# Substitutions in a minibinder against a Bacillales phage structural protein

The target is a phage structural protein from Bacillales, or possibly one domain of it.

Target sequence: MANIQLFDASKVTVILNNMAVTGFKKGTFVTANKDDDAVTVESNAQGESTWTINASKLGTIQLTLNQTSPFCKVLNKLANNHTFFPIWVNDPINKEKRGGTQAMVTKVADATYSDGNEGRQYTIKVGDFQIINS

Starting minibinder: SDDEDDIIAILLLLASNMIDQPDKYAEAERLLERIIERIRENPGSFGEDAESYIEIAEELLEKVRSQ

This is the structural model for those sequences.
């Protein structure tokens, strides 16, 4: 039997260059993942296994903000200037911190015009992506 | 206006870099105070965003003053 754990997204915080990000769109407003698997394994014709450790520290953080968030302007400026910055996603329920110190905005969301609140999605690549338990 | 918003975004980024540097805490404090003053002197230039920018600056100011 899997344990059921209550996740409260309202406790997750995002610290961008020492600033607490505000104005998140409702729903899935942040994701933070490593881009590649940490280890791969392949078998040869003789049934022997080869284990490869992926040394890449590349990760991706996606933020979805309301268009009225003041952080849209901050992120647009970082994107336009190709500026490196630290970003951390803090999850106090799981006692986990995801992010790194060398991140850059790689995609500013397309404008979406619909009858819903689509928000603005920013894709941030993190060159030194870390998952830190505290 | 877009020009004033761009200036504030740049200044907030600059100040946010300084609050991790102990030899720049006093400079960061002065910069954050000037950001708030600039917005309060001409809030019409920032429209509905003025209060949000002040809140960001005040959180950074509290952080650097608690050092």
């Amino acid at each position: 039997m899997a344990n059921i754990q209550l996740f409260d997204a309202s406790k997750v915080t995002v610290i961008l260059n020492n600033m607490a990000v505000t104005g998140f769109k409702k729903g899935t407003f942040v994701t933070a993942n490593k881009d590649d698997d940490a280890v791969t394994v392949e078998s040869n014709a003789q049934g022997e296994s080869t284990w490869t450790i992926n040394a890449s520290k590349l990760g991706t953080i996606q933020l979805t903000l309301n268009q009225t968030s003041p952080f849209c302007k901050v992120l647009n400026k970082l994107a336009n200037n190709h500026t490196f910055f630290p970003i951390w996603v803090n999850d106090p329920i799981n006692k986990e911190k995801r992010g790194g110190t060398q991140a850059m905005v790689t995609k500013v969301a397309d404008a979406t015009y619909s009858d819903g609140n689509e928000g603005r999605q920013y894709t941030i690549k993190v060159g030194d992506f870390q998952i830190i338990n505290s | 206006s877009d020009d004033e918003d761009d200036i504030i975004a740049i200044l907030l980024l600059l100040a946010s870099n300084m609050i991790d540097q102990p030899d720049k805490y006093a400079e960061a404090e002065r910069l954050l105070e000037r950001i708030i003053e600039r917005i309060r002197e001409n809030p019409g230039s920032f429209g509905e965003d003025a209060e949000s920018y002040i809140e960001i600056a005040e959180e950074l100011l509290e952080k650097v003053r608690s050092q």

All structures and binding changes described here are a computational model's predictions, not observations.

## 1. Position 17

Binder Asn17, in helix 1, hydrogen-bonds to the target's own Asn17, a loop residue. How does a mutant with aspartate in its place compare with the parent, here the starting design?

Result: The two are level by the score, so the parent stays. Aspartate keeps the hydrogen bond, probably because it is similar in size and can also act as an acceptor.

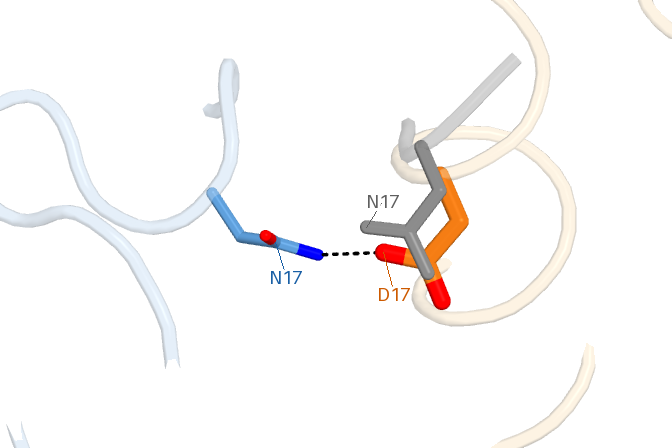
Aspartate in place of binder Asn17 beside target Asn17, with the old side chain gray, the new one orange and the target blue. These views use one predicted model apiece and draw its polar contacts as dashes; a bond that most other predictions lack is treated as absent in the text.

## 2. Positions 49 and 60

In helix 3, Asp49 grazes target Thr68, and Leu60 rests against target Asn18 and Met19. What happens with asparagine in place of Asp49 and aspartate in place of Leu60?

Result: The mutant comes out behind in the prediction, with no reliable binding arrangement. A charge against the greasy methionine is a plausible cause, although either substitution could contribute.

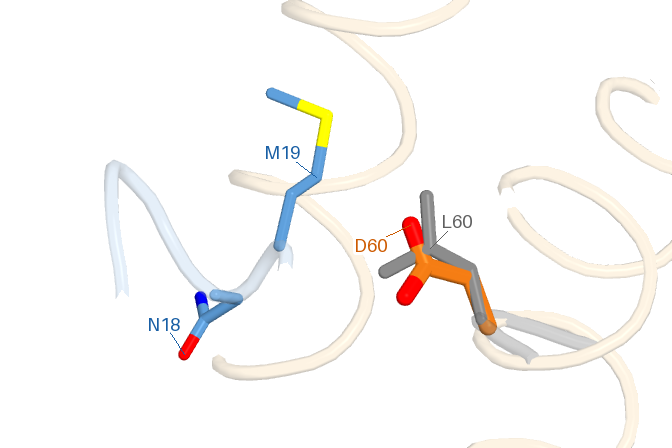
Aspartate in place of Leu60, overlaid on the parent's pose, with target Asn18 and Met19.

## 3. Positions 12 and 53

Leu12 in helix 1 only brushes target Met19, while Tyr53 in helix 3 lies against target Pro70. What follows from tyrosine in place of Leu12 and aspartate in place of Tyr53?

Result: This mutant is far inferior by the score and cannot be placed with confidence. Aromatic rings pack well against proline, so losing Tyr53 may be costly, but added bulk at position 12 could also matter.

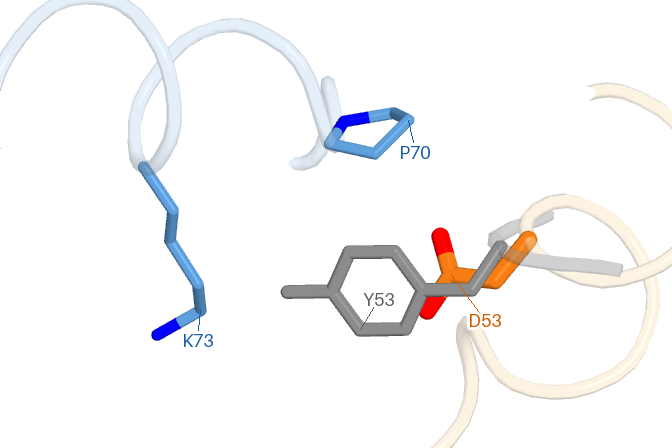
Aspartate in place of Tyr53, overlaid on the parent's pose, with target Pro70 and Lys73.

## 4. Positions 5 and 6

Early in helix 1, Asp5 contacts target Lys73 and Asp6 contacts target Lys77. How does the binder fare with histidine in place of Asp5 and alanine in place of Asp6?

Result: It comes out behind in the prediction, and its docking is uncertain. Removing negative charge opposite both lysines probably weakens the attraction to this target helix.

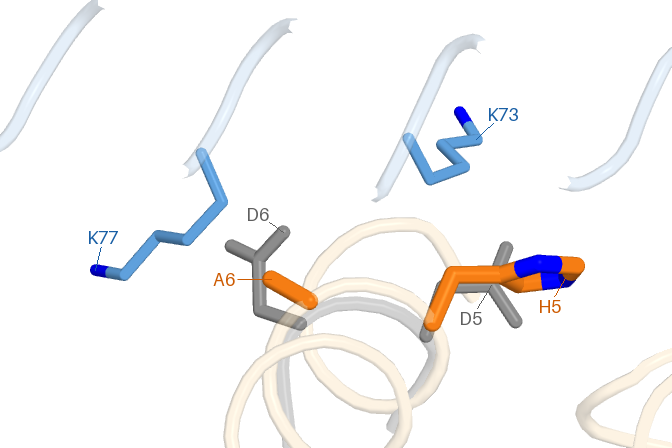
Histidine in place of Asp5 and alanine in place of Asp6, with target Lys73 and Lys77.

## 5. Positions 5 and 60

Asp5 meets target Lys73, and Leu60 meets target Asn18 and Met19. What is the effect of proline in place of Asp5 and isoleucine in place of Leu60?

Result: The prediction puts the mutant far behind, without a dependable pose. Proline removes a charge and can disturb a helix, while isoleucine branches closer to the backbone than leucine and may fit differently. Their effects cannot be separated.

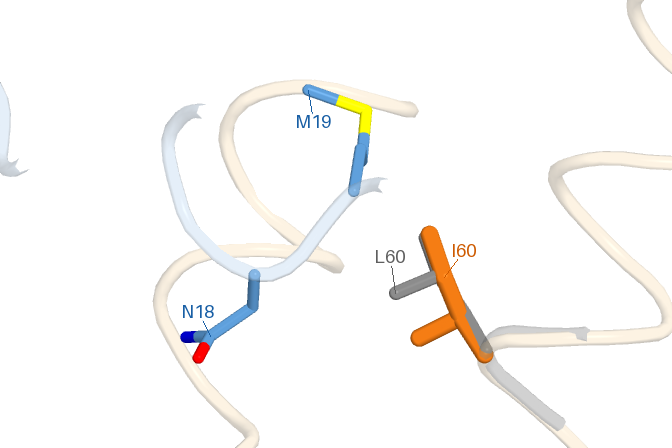
Isoleucine in place of Leu60, overlaid on the parent's pose, with target Asn18 and Met19.

## 6. Positions 10 and 58

Ile10 in helix 1 leans on target Lys77, while Glu58 in helix 3 has no lasting target contact. What do serine in place of Ile10 and glutamine in place of Glu58 do?

Result: The mutant is superior by the score and becomes the parent. Ser10 both touches and hydrogen-bonds to target Lys77, and binder Ala9 and Leu13 now reach that lysine too. A small polar neighbor may let it settle against the helix. Gln58 stays clear of the target, though an indirect contribution is possible.

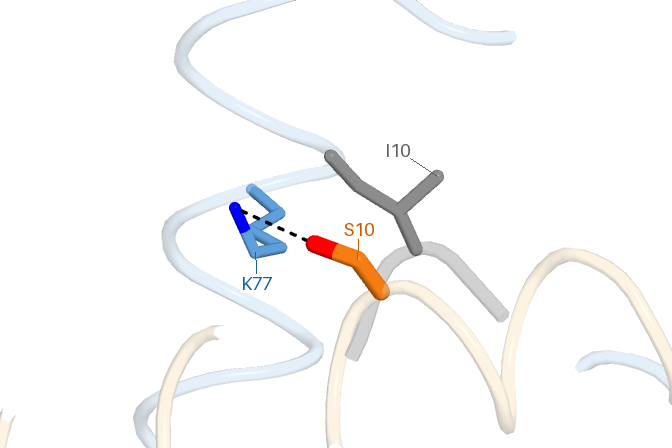
Serine in place of Ile10, with target Lys77.

## 7. Positions 6 and 9

In this parent, Asp6 forms a salt bridge with target Lys77, and Ala9, a turn along helix 1, nestles against target Lys73, Val74 and Lys77. What about glutamine in place of Asp6 and glutamate in place of Ala9?

Result: By the score the mutant is much inferior, and no convincing complex emerges. Glutamine cannot form the salt bridge, and glutamate may be too large and polar for the space beside target Val74.

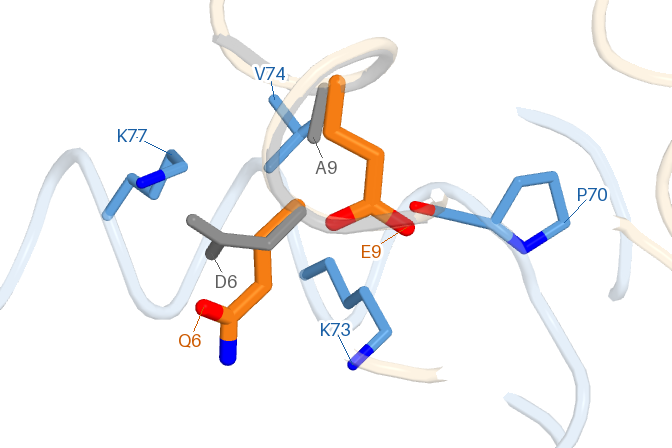
Glutamine in place of Asp6 and glutamate in place of Ala9, overlaid on the parent's pose, with target Pro70, Lys73, Val74 and Lys77.

## 8. Positions 10 and 53

Ser10 hydrogen-bonds to target Lys77, and Tyr53 sits against target Pro70. How does a mutant with tyrosine in place of Ser10 and phenylalanine in place of Tyr53 rank?

Result: It comes out behind the parent in the prediction. Phe53 preserves the proline contact, but Tyr10 only skims the lysine and makes no hydrogen bond. That points toward position 10, without proving it responsible.

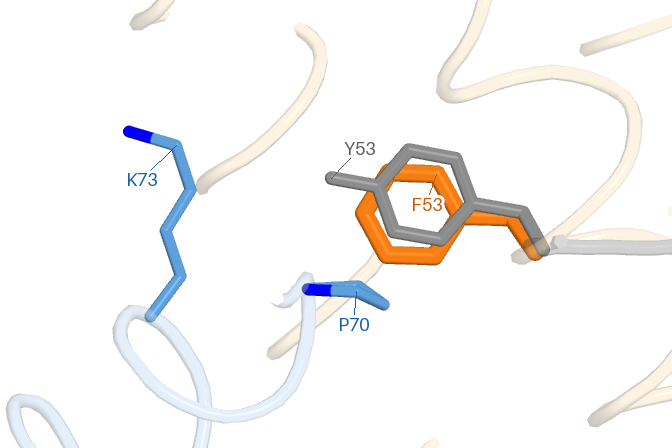
Phenylalanine in place of Tyr53, with target Pro70 and Lys73.

## 9. Position 63

Lys63, late in helix 3, hydrogen-bonds to the backbone of target Asn18. Does arginine in place of Lys63 make a difference?

Result: The score is essentially unchanged, and lysine is kept. Arg63 hydrogen-bonds to and rests against target Asn18, while binder Ala9 loses touch with target Lys77. Either long, basic side chain seems able to serve this loop.

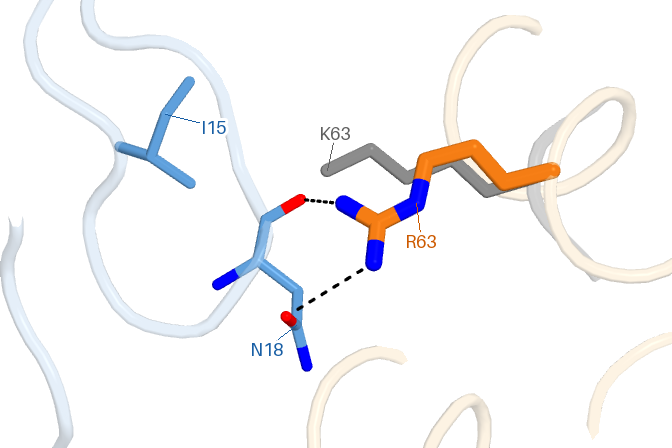
Arginine in place of Lys63, with target Ile15 and Asn18.

## 10. Positions 13 and 60

Leu13 in helix 1 fits against target Val74, Lys77 and Leu78, and Leu60 against target Asn18 and Met19. What comes of phenylalanine in place of Leu13 and serine in place of Leu60?

Result: The mutant falls far behind in the prediction, with no trustworthy placement. The ring may crowd the target's hydrophobic patch, while serine may leave its Met19 poorly covered.

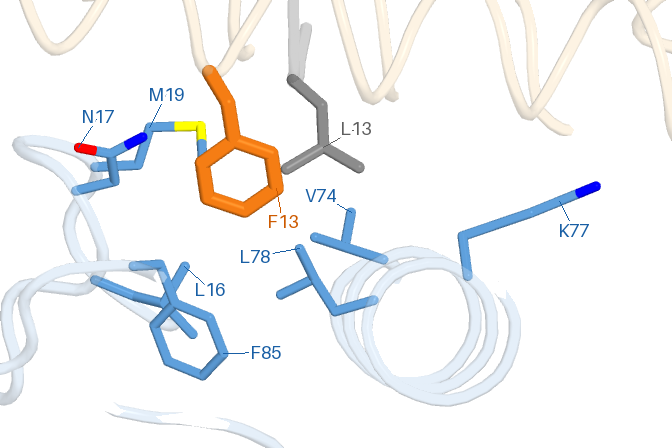
Phenylalanine in place of Leu13, with nearby target residues including Met19, Val74, Lys77 and Leu78.

## 11. Positions 13 and 60

Leu13 covers target Val74, Lys77 and Leu78, and Leu60 covers target Asn18 and Met19. What if the size changes are reversed, with alanine in place of Leu13 and phenylalanine in place of Leu60?

Result: This pairing is also far inferior by the score, and its pose is unresolved. Alanine may leave a gap and phenylalanine may overfill its site. Both mutants suggest that leucine's shape matters, though neither isolates a position.

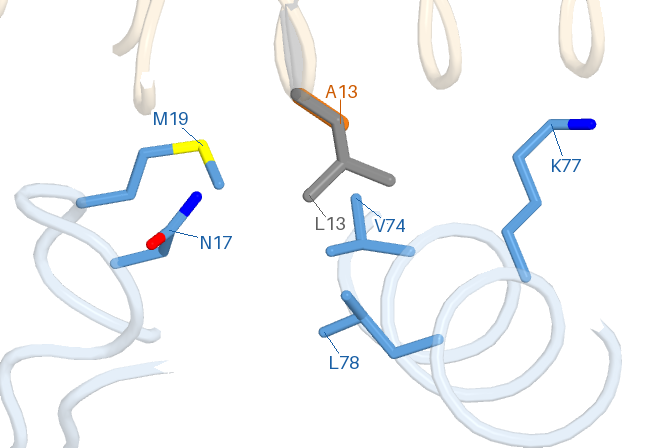
Alanine in place of Leu13, overlaid on the parent's pose, with target residues including Val74, Lys77 and Leu78.

## 12. Positions 5 and 16

Asp5 touches target Lys73. Ser16, in helix 1, hydrogen-bonds to the side chain and backbone of target Asn17, bonds through its own backbone to target Asn18, and touches target Met19. What happens with glutamate in place of Asp5 and asparagine in place of Ser16?

Result: The prediction leaves the mutant far behind and unsettled on the target. Glutamate conserves the charge, so the likelier cause is that asparagine cannot fit serine's close hydrogen-bond network.

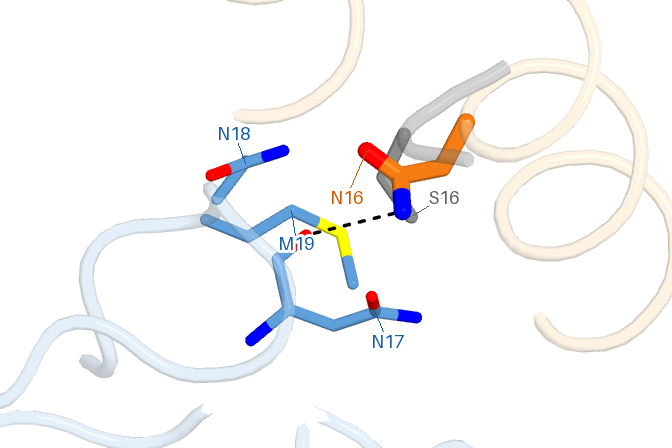
Asparagine in place of Ser16, with target Asn17, Asn18 and Met19.

## 13. Position 53

Tyr53 packs against Pro70 at the start of a target helix. How does tryptophan in place of Tyr53 fare?

Result: It comes out ahead in the prediction, and this mutant is the new parent. Trp53 retains the contact with target Pro70 and extends to Lys73 and Val74. The larger ring system probably covers more nonpolar surface.

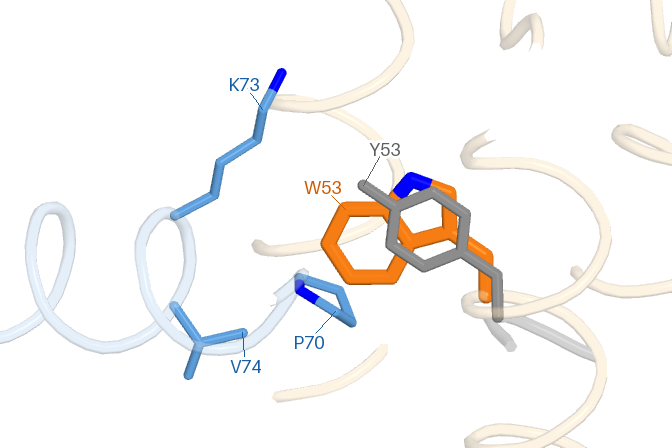
Tryptophan in place of Tyr53, with target Pro70, Lys73 and Val74.

## 14. Position 6

In the current parent, Asp6 makes only glancing contact with target Lys77. What does tryptophan in place of Asp6 do?

Result: The mutant is inferior by the score. Trp6 lies against target Asn76 and Lys77, but binder Ser10 no longer packs against that lysine. The new surface apparently fails to offset the lost charge and disturbed packing.

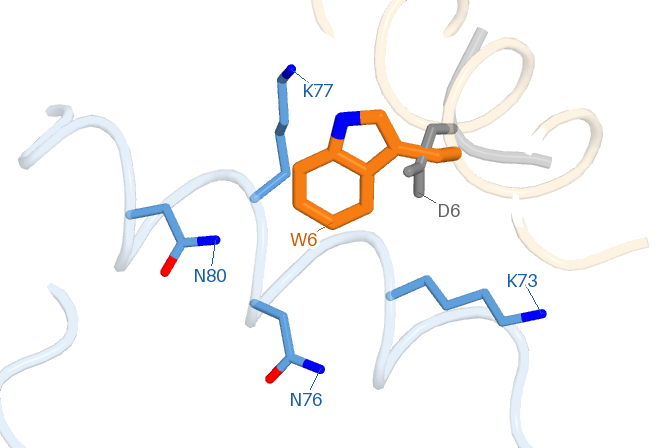
Tryptophan in place of Asp6, with target Lys73, Asn76, Lys77 and Asn80.

## 15. Position 63

With Trp53 present, Lys63 just brushes target Asn18. How does arginine in place of Lys63 compare in this background?

Result: The prediction is about even, so the parent stands. Arg63 hydrogen-bonds to the backbone of target Asn18, but such a bond may be worth little when water can supply the same.

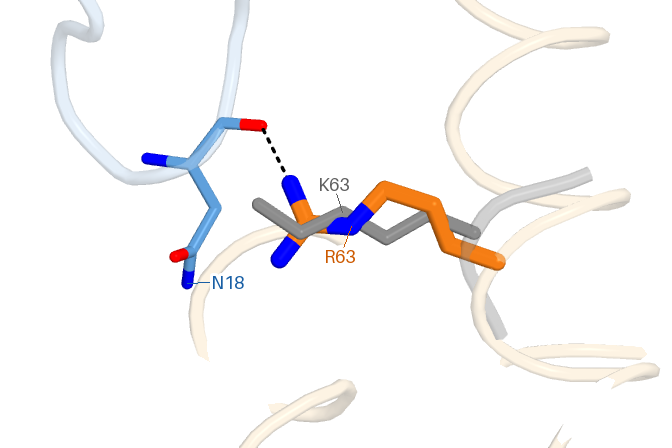
Arginine in place of Lys63, with target Asn18.

## 16. Positions 10 and 19

In helix 1, Ser10 hydrogen-bonds to target Lys77, and Ile19 rests on target Asn18. What is the effect of aspartate in place of Ser10 and methionine in place of Ile19?

Result: The mutant roughly ties by the score and is not carried forward. Asp10 forms a salt bridge with target Lys77, and binder Met19 keeps the contact with target Asn18. However, Ser16 loses a hydrogen bond to target Asn17 and its contact with target Met19, so gains and losses may cancel.

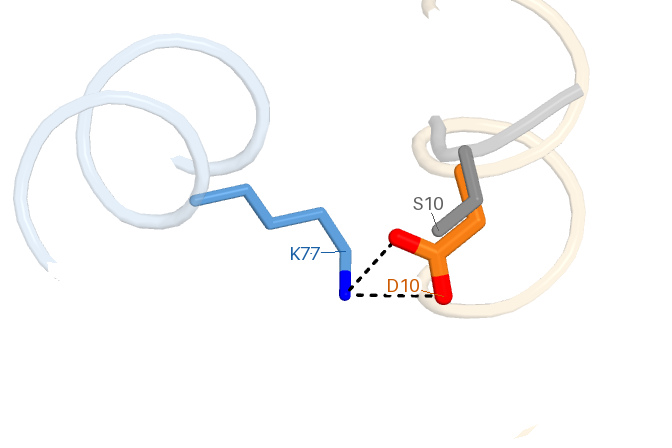
Aspartate in place of Ser10, with target Lys77.

## 17. Positions 5 and 49

Asp5 now forms a salt bridge with target Lys73, while Asp49 grazes target Thr68 and Lys73. What follows from glutamate in place of Asp5 and valine in place of Asp49?

Result: Superior by the score, this mutant becomes the parent. Glu5 touches target Lys73 without the salt bridge, and Val49 only skims target Thr68. These contacts do not explain the gain, and neither substitution can be credited alone. Tolerance of Glu5 here does strengthen the case against Asn16 in mutant 12.

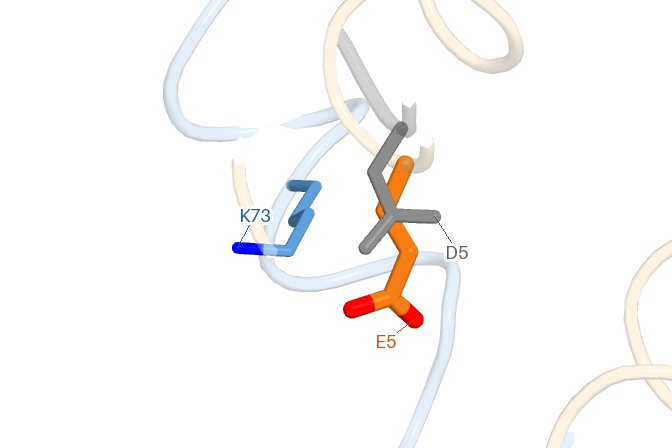
Glutamate in place of Asp5, with target Lys73.

## 18. Positions 60 and 63

Leu60 lies against target Asn18 and Met19, and Lys63 hydrogen-bonds to the backbone of that asparagine. What about arginine in place of both Leu60 and Lys63?

Result: The mutant comes out far behind in the prediction and lacks a credible pose. Arg63 alone was neutral in earlier parents, which implicates Arg60, a long, charged residue in a site that seems to suit leucine.

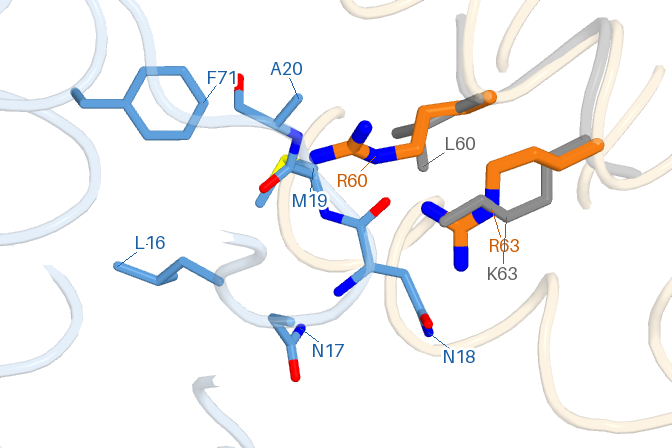
Arginine in place of Leu60 and Lys63, overlaid on the parent's pose, with target residues including Asn18, Met19 and Phe71.

## 19. Positions 7 and 16

Ile7 in helix 1 has no persistent target contact, whereas Ser16 engages the target loop from Asn17 to Met19. How do methionine in place of Ile7 and isoleucine in place of Ser16 fare?

Result: The mutant is greatly inferior by the score, and its position on the target is uncertain. Isoleucine adds bulk and removes the hydrogen-bonding hydroxyl, making it the likelier cause, though Met7 is not tested separately.

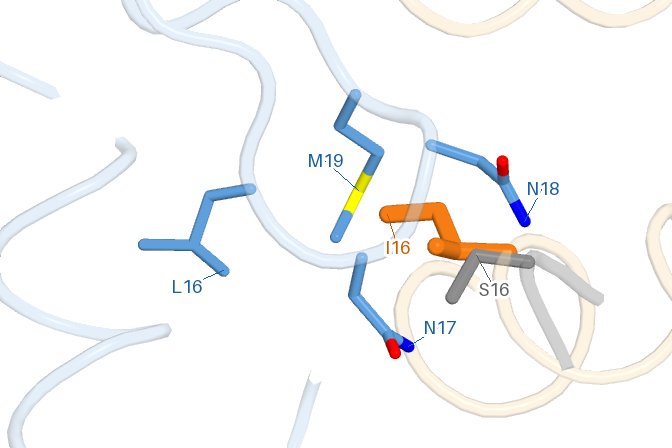
Isoleucine in place of Ser16, with target Leu16, Asn17, Asn18 and Met19.

## What this target wants from a binder

The best design overall is mutant 17, which carries Glu5, Ser10, Val49, Trp53 and Gln58. It comes out far ahead of the start in the prediction, with a confidently modelled interface.

Final minibinder: SDDEEDIIASLLLLASNMIDQPDKYAEAERLLERIIERIRENPGSFGEVAESWIEIAQELLEKVRSQ

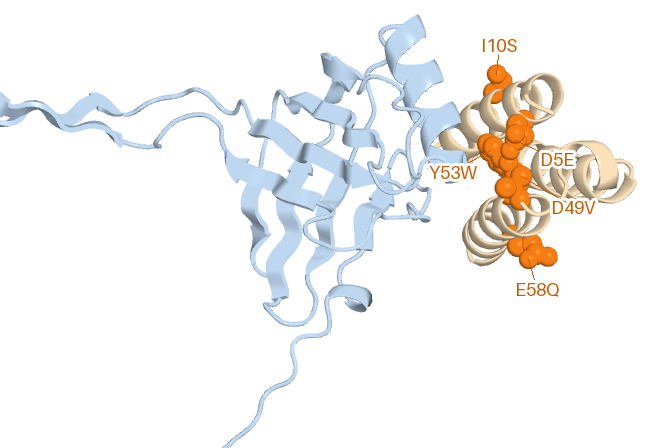
The whole final complex, with the target pale blue, the binder pale orange and side chains that differ from the start as orange spheres.

The predictions favor a close nonpolar fit at the center. Binder Ala9 and Leu13 meet the target helix around Val74, Ile56 covers target Met19, Pro70 and Phe71, and Leu60 lies against target Asn18 and Met19. Position 53 favors a large aromatic against target Pro70, and tryptophan there is the only gain traced to a single substitution.

Opposite target Lys73 and Lys77, the predictions favor acidic and small polar residues. In the final model, binder Asp2 and Asp6 form salt bridges to these lysines, Glu5 touches the first and Ser10 hydrogen-bonds to the second. At the target's Asn17 and Asn18, they favor a compact serine at binder position 16, supported by hydrogen bonds from binder Asn17, Asp20 and Lys63. Aspartate at 17 and arginine at 63 are tolerated without benefit.

The predictions disfavor removing the acid at 5 or 6, adding bulk at 9, 10 or 16, putting aspartate at 53, and replacing Leu13 or Leu60. Most of these warnings come from paired substitutions, so the share of each position remains an inference.